# Interface edits in a minibinder against a MoaD/ThiS family protein

The target was a MoaD/ThiS family protein from the Terrabacteria group.

Target sequence: MAQFRIPGPLRRLSDGQVTVPVEAADLASAIDALDARYPGFRDRLLDEKGELRQFVNVYVNDEDVRLGAGLRAKVGSDDEIAIVPAVAGGTGAISPSVRQRGFRHLNNPGFCTVATPGINSRQWGDAG

Starting binder sequence: SSEELEEQRFEFLVVAQDLYNKKYGKEKGLSPADQHRIYIRFVRNNEEARKTVMKETGLSEEAIEKIFKLAQ

Modelled complex:
């Protein structure tokens, strides 16, 4: 059986288990089997479109599945499926230089900062 | 409590991302830090989103304020 390695932020869903064995032929089926055993995993790993969330990385035998077949990545006996959240806790990525380097045009009109610095303070959370 | 805060932040991101994407569409090419900043600003600046996140995650106001500080 393949083994899911459950990260700390998700261990409540697996009742504290660090590893969860599953039988599946690919990652998509493995996630479904994990969710059937511990409800809630699919919703945390996949977005509404059924795609792997951008802040969740999945490695099969230490290889990032996005560099290969993604959810169709094959999974066999003795394989390790590592779930690794890309949560940037404590990085402090709110510096002005980070904002200047490309944050201002995220294809999101509600967050556009071009030419409205004083008016957009409410959109930035009152400098809070 | 460090593990609990990480769990709470992850749950926040799941709900916040779903709400953000429903309203604005999925952003592409964002670093993890940029994603957290965008979702946190969205929730801070949108009272309806904040209420929905709190309801769906069960997070208290205090917990959400801690998550906001982690993105600083």
């Amino acid at each position: 059986m393949a083994q899911f390695r459950i990260p700390g932020p998700l261990r409540r869903l697996s009742d504290g288990q660090v590893t969860v064995p599953v039988e599946a032929a690919d990652l998509a089926s493995a996630i479904d089997a994990l969710d059937a055993r511990y409800p809630g995993f699919r919703d945390r790993l996949l977005d509404e479109k059924g795609e792997l969330r951008q802040f969740v990385n999945v490695y099969v035998n230490d290889e990032d599945v996005r560099l290969g077949a993604g959810l169709r990545a094959k999974v066999g006996s003795d394989d390790e499926i590592a779930i690794v959240p890309a949560v940037a806790g404590g990085t402090g990525a709110i510096s002005p230089s980070v904002r200047q380097r490309g944050f201002r045009h995220l294809n999101n009109p509600g967050f556009c900062t071009v030419a409205t610095p004083g008016i957009n303070s409410r959109q930035w959370g009152d400098a809070g | 409590s460090s593990e609990e805060l990480e769990e709470q932040r992850f749950e926040f991101l799941v709900v916040a991302q779903d709400l953000y994407n429903k309203k604005y569409g999925k952003e592409k090419g964002l670093s993890p830090a940029d994603q957290h900043r965008i979702y946190i600003r969205f929730v801070r600046n949108n009272e309806e989103a904040r209420k929905t996140v709190m309801k769906e995650t069960g997070l208290s106001e205090e917990a959400i304020e801690k998550i906001f500080k982690l993105a600083q």

All structures and binding effects described here were computed, not measured.

## Helix 2 and target Gln54 and Phe55

The first mutant carried alanine in place of Pro32, glutamate in place of Asp34 and alanine in place of Gln35. Pro32 had rested on target Ala86 and Gln35 on target Gln54, while Asp34 had no consistent partner. Predicted binding improved, and the mutant became the current lead.

In the shifted pose, Ala32 met target Phe55, Ala35 still touched target Gln54, and Glu34 remained unengaged. Binder Gln17 and Tyr39 gained packing against target Arg53 and Phe55, respectively. The small alanines may have let helix 2 settle better, but no single edit could be credited.

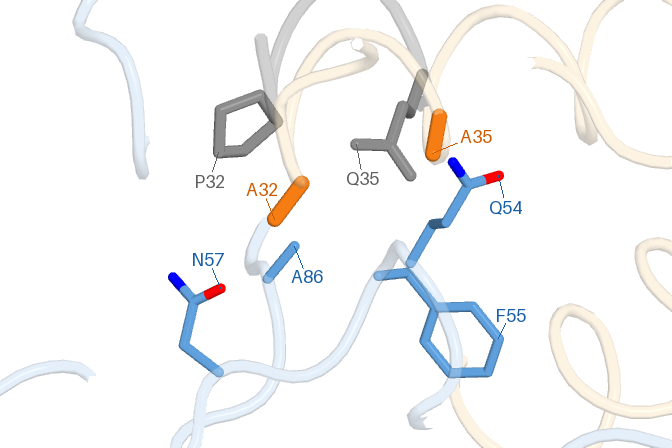
Alanines (orange) in place of binder Pro32 and Gln35 (gray), with target Gln54, Phe55, Asn57 and Ala86 (blue). Dashes in these pictures mark polar contacts in a single prediction; only those that persist from model to model count as bonds in the text.

The next mutant combined lysine in place of Leu13, leucine in place of Ala32 and glutamine in place of His36. Leu13, on helix 1, and Ala32 had both touched target Phe55, and His36 had grazed target Ala86. Modelled affinity was lower than that of the current lead.

Lys13 stayed on target Phe55, Gln36 brushed it, and Leu32 spanned target Gln54, Phe55 and Ala86. The new packing by binder Gln17 and Tyr39 disappeared, as did a hydrogen bond from the binder's Glu27 backbone to target Gln54. These losses may explain the decline, and the edits were dropped.

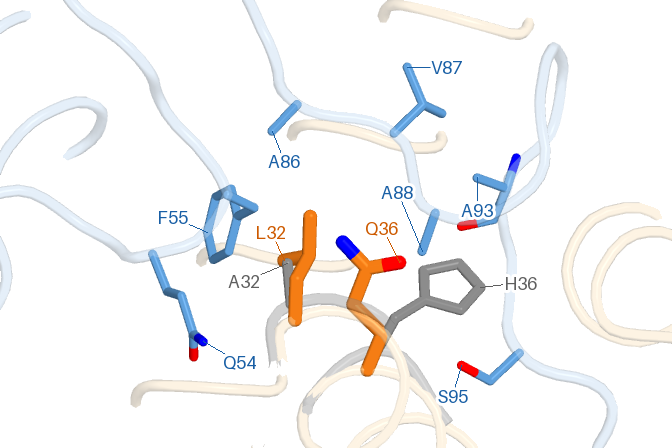
Leucine in place of Ala32 and glutamine in place of His36, with target Gln54, Phe55 and Ala86 and the earlier binder overlaid on the new pose.

## Helix 1 and the target arginines

Serine in place of Glu11 altered a helix 1 residue that had formed a salt bridge with target Arg44. The computed effect on binding was detrimental. Ser11 scarcely reached the arginine, and the missing charge pair was the likely cause.

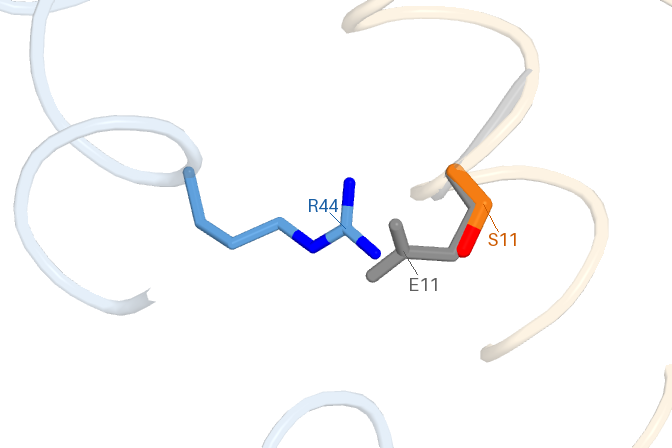
Serine in place of Glu11, with target Arg44 and the earlier binder superimposed.

Aspartate in place of Gln17 changed a residue that had hydrogen-bonded to target Arg53 and lain against it and target Phe55. This mutant was predicted to bind much more tightly than the current lead, which it replaced.

Asp17 kept the packing and formed a salt bridge with the arginine, while binder His36 settled onto target Ala86. Pairing opposite charges probably outweighed any repulsion from nearby target Asp47.

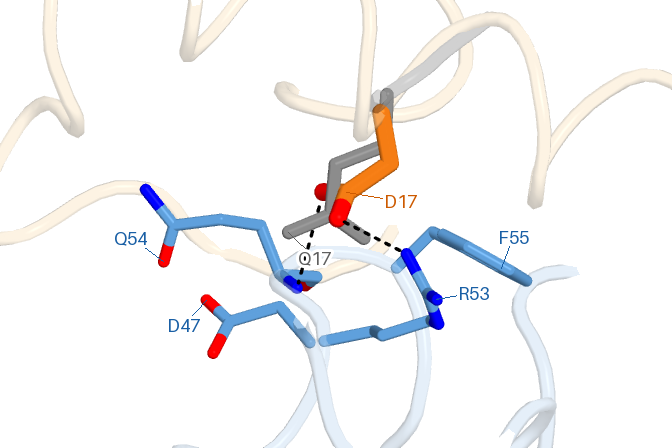
Aspartate in place of Gln17, with target Asp47, Arg53, Gln54 and Phe55.

## Binder position 32 and target Ala86

Tyrosine in place of Ala32 put a large ring where a methyl group had touched target Phe55 and Ala86. With this edit in the sequence, expected affinity was far lower.

Tyr32 kept both contacts, reached target Gln54, and hydrogen-bonded to the target's Asn57, Arg66 and Val56 backbone. However, the pose moved. Binder Asp17 and Ala35 lost packing on target Arg53 and Gln54, respectively, and binder Arg9 lost a hydrogen bond to the target's Ala86 backbone. The ring apparently gained its contacts at the expense of the wider fit.

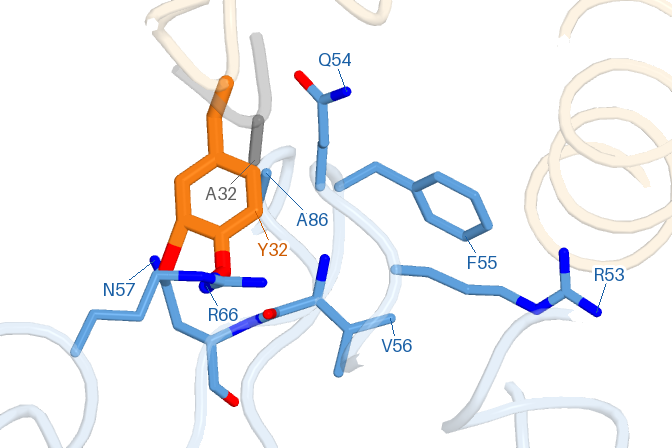
Tyrosine in place of Ala32, with target Gln54, Phe55, Val56, Asn57, Arg66 and Ala86.

Leucine in place of Ala32, this time alone, brought a branched side chain to the same contact with target Phe55 and Ala86. Relative to the current lead, it made the modelled interaction much weaker. Leu32 retained both partners, but the binder shifted and again lost the Arg9 hydrogen bond and the Asp17 packing on target Arg53. Even nonpolar bulk seemed hard to accommodate here.

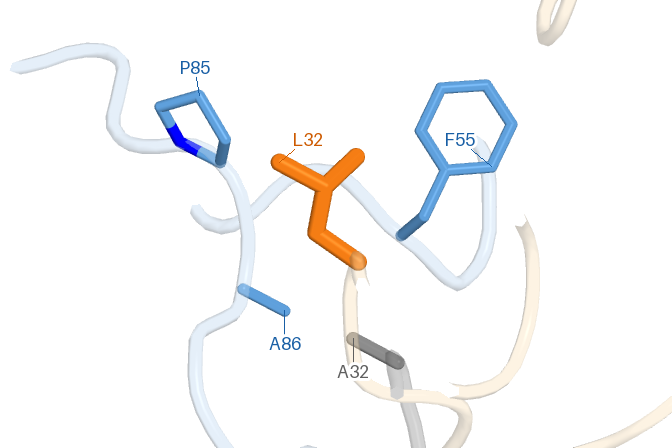
Leucine in place of Ala32, with target Phe55, Pro85 and Ala86 and the earlier binder overlaid.

## Around target Arg44, Arg53 and Phe55

Glutamine in place of Glu11 neutralized a side chain that had leaned on target Arg44 and paired with its charge. Predicted binding worsened. Gln11 made only a glancing contact with the arginine. Because glutamine is close to glutamate in size, this suggested that the charge itself mattered.

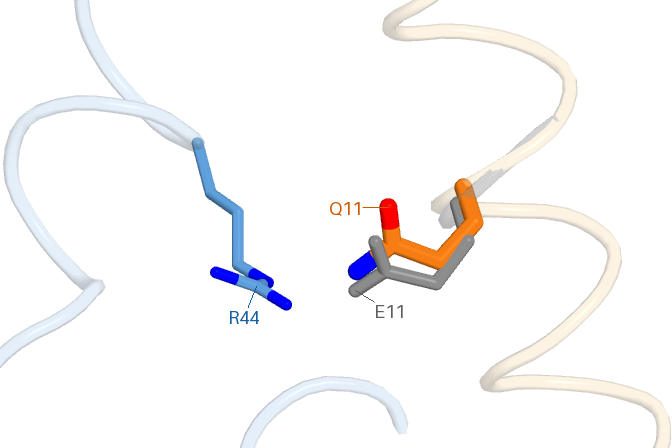
Glutamine in place of Glu11, with target Arg44.

Another mutant carried proline in place of Glu11, the salt-bridge partner of target Arg44. Its computed affinity was far below that of the current lead. Pro11 made no lasting target contact, and the pose moved. Proline lacks the amide hydrogen that helices rely on, so backbone strain may have added to the cost of losing the charge.

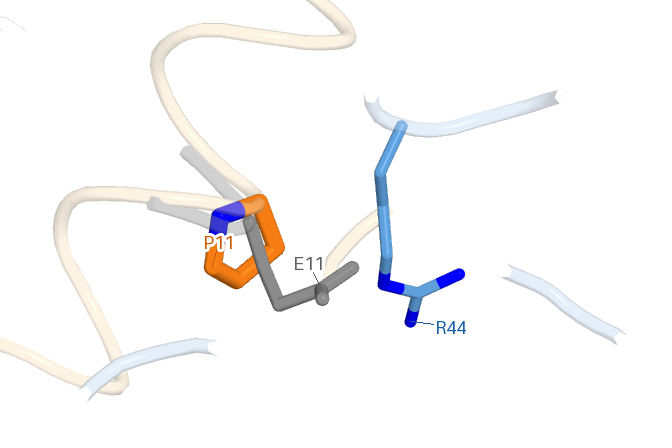
Proline in place of Glu11, with target Arg44.

Histidine in place of Asp17 exchanged the acid that had paired with target Arg53 and touched target Phe55. The predicted effect was strongly detrimental. His17 lay against both residues but offered the arginine a hydrogen bond instead of a salt bridge. Binder Tyr39 gained a hydrogen bond to target Gln54, while binder Lys26 lost one to the target's Leu52 backbone. As with glutamine, a neutral partner seemed a poor substitute for the carboxylate.

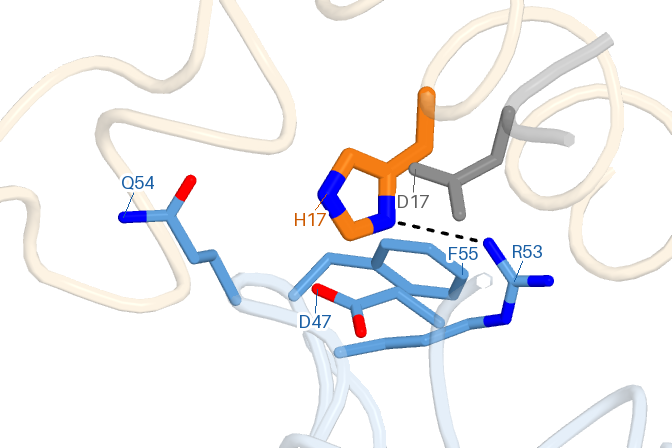
Histidine in place of Asp17, with target Asp47, Arg53, Gln54 and Phe55.

Aspartate in place of Ala32 introduced a charge where helix 2 had met target Phe55 and Ala86. The mutant was expected to bind far less tightly than the current lead.

Asp32 hydrogen-bonded to target Asn57 and kept its Ala86 contact, but both it and binder Ala35 came off target Phe55. Binder His36 also left target Ala86. A new salt bridge between binder Lys22 and target Glu48 evidently did not compensate. A carboxylate probably suited this nonpolar patch poorly.

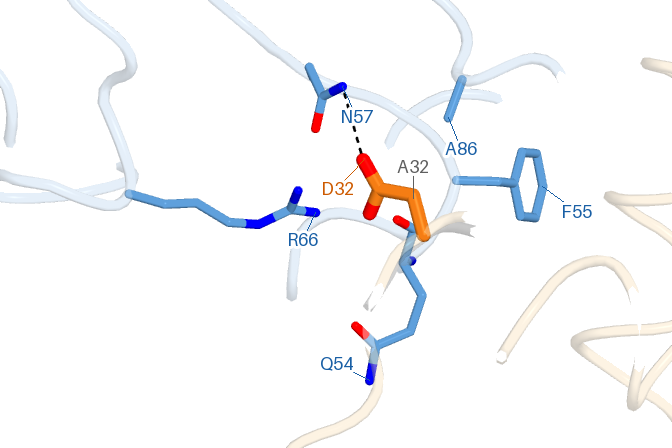
Aspartate in place of Ala32, with target Phe55, Asn57 and Ala86 and the earlier binder superimposed.

Proline in place of Val14 changed a helix 1 residue nestled among target Arg44, Arg53 and Phe55, with its backbone hydrogen-bonded to that Arg53. Once proline was present, modelled affinity fell sharply.

Pro14 preserved these contacts, but its neighbors rearranged. Despite some new contacts nearby, binder Phe10 lost packing on target Arg44 and Val56, binder Glu11 lost its salt bridge, and binder Asp18 approached the like charge of target Asp43. Distortion of the helix was a plausible cause.

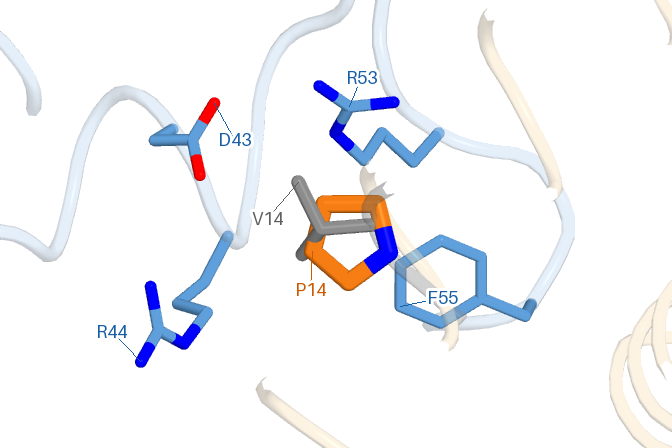
Proline in place of Val14, with target Asp43, Arg44, Arg53 and Phe55 and the earlier binder overlaid.

## The binder loop and the target's acidic patch

Glutamate in place of Lys26 reversed the charge of a loop residue. The lysine had formed salt bridges with target Asp47 and Glu51, hydrogen-bonded to the target's Leu52 backbone and touched target Gln54. The edit made the predicted interaction much weaker. Glu26 lost all these interactions and sat close to target Asp47, so attraction had probably turned into repulsion.

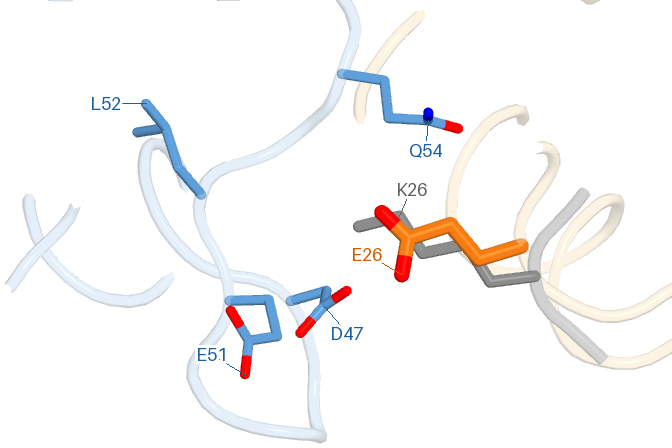
Glutamate in place of Lys26, with target Asp47, Glu51, Leu52 and Gln54.

## Helix 1 and target Val87

Leucine in place of Arg9 removed a side chain that had rested on target Val87 and hydrogen-bonded to the target's Ala86 backbone. Computed binding held about level, and the edit was not carried forward. Leu9 kept the valine contact without the hydrogen bond, suggesting that this bond was dispensable.

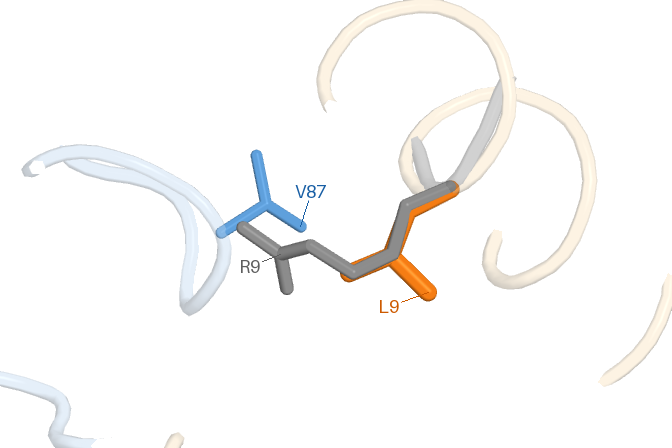
Leucine in place of Arg9, with target Val87 and the earlier binder superimposed.

Threonine in place of Arg9 put a shorter side chain at the same contact with target Ala86 and Val87. Predicted affinity was higher, and this mutant became the current lead.

Thr9 also kept only the valine contact, but the shifted pose brought binder Glu6, Phe10 and His36 onto target Val87 too. Being smaller than arginine or leucine, threonine may have let these residues close around it.

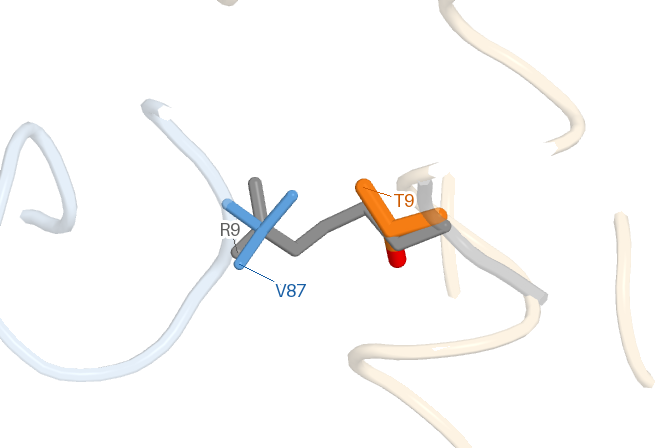
Threonine in place of Arg9, with target Val87 and the earlier binder overlaid.

Tyrosine in place of Leu13 enlarged a residue that had lain against target Phe55. The modelled effect was strongly detrimental. Tyr13 kept that contact and reached target Val87, but binder Glu6 and Phe10 lost their hold on the valine. The ring probably crowded them out.

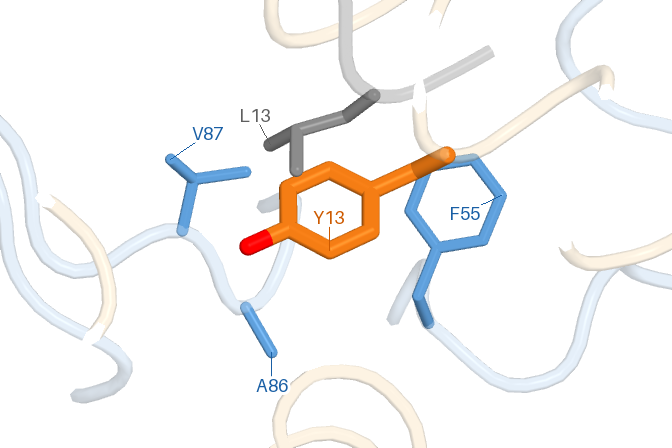
Tyrosine in place of Leu13, with target Phe55, Ala86 and Val87.

## Binder position 26 and target Asp47 and Glu51

Arginine in place of Lys26 exchanged one base for another at the contact with the target's Asp47, Glu51 and Leu52 backbone. The mutant was predicted to bind about as tightly as the current lead, and lysine was retained.

Arg26 preserved the salt bridges and hydrogen bond and added packing on target Glu51 and Gln54, but came near the like charge of target Arg66. Positive charge appeared to matter more than which residue supplied it.

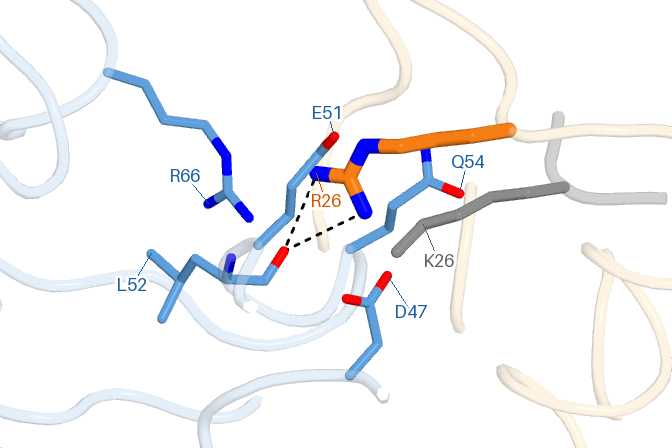
Arginine in place of Lys26, with target Asp47, Glu51, Leu52, Gln54 and Arg66.

## The whole interface

The best design carried threonine in place of Arg9, aspartate in place of Gln17, alanine in place of both Pro32 and Gln35, and glutamate in place of Asp34. Its predicted binding was far better than that of the starting binder, and its interface was modelled with confidence.

Final binder sequence: SSEELEEQTFEFLVVADDLYNKKYGKEKGLSAAEAHRIYIRFVRNNEEARKTVMKETGLSEEAIEKIFKLAQ

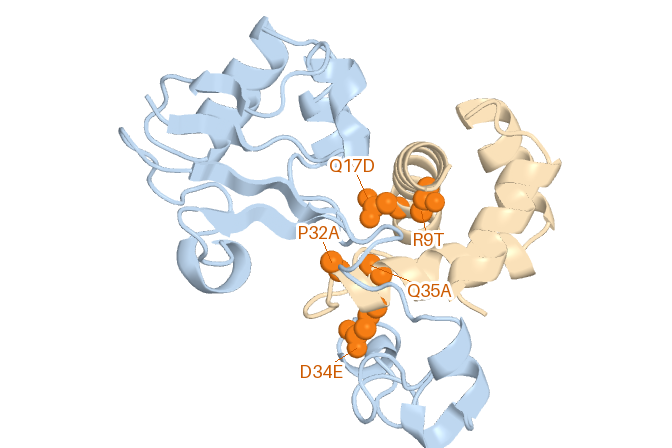
The final complex, with the target in pale blue, the binder in pale orange and side chains that differ from the start as orange spheres.

The predictions favored a closely fitted nonpolar core flanked by complementary charges. Binder Phe10, Leu13, Val14, Ala32, Ala35 and Tyr39 gathered around target Phe55, although Phe10 and Tyr39 were never varied. The preferred charges were acids at binder positions 11 and 17, facing target Arg44 and Arg53, and lysine or arginine at position 26, facing target Asp47 and Glu51. Small side chains did best at binder positions 9 and 32, with threonine beside target Val87 and alanine against target Phe55.

The predictions argued against proline at binder positions 11 and 14, removal or reversal of the paired charges, tyrosine at position 13, and bulk or negative charge at position 32. Extra contacts from one large side chain did not help when the surrounding residues lost theirs.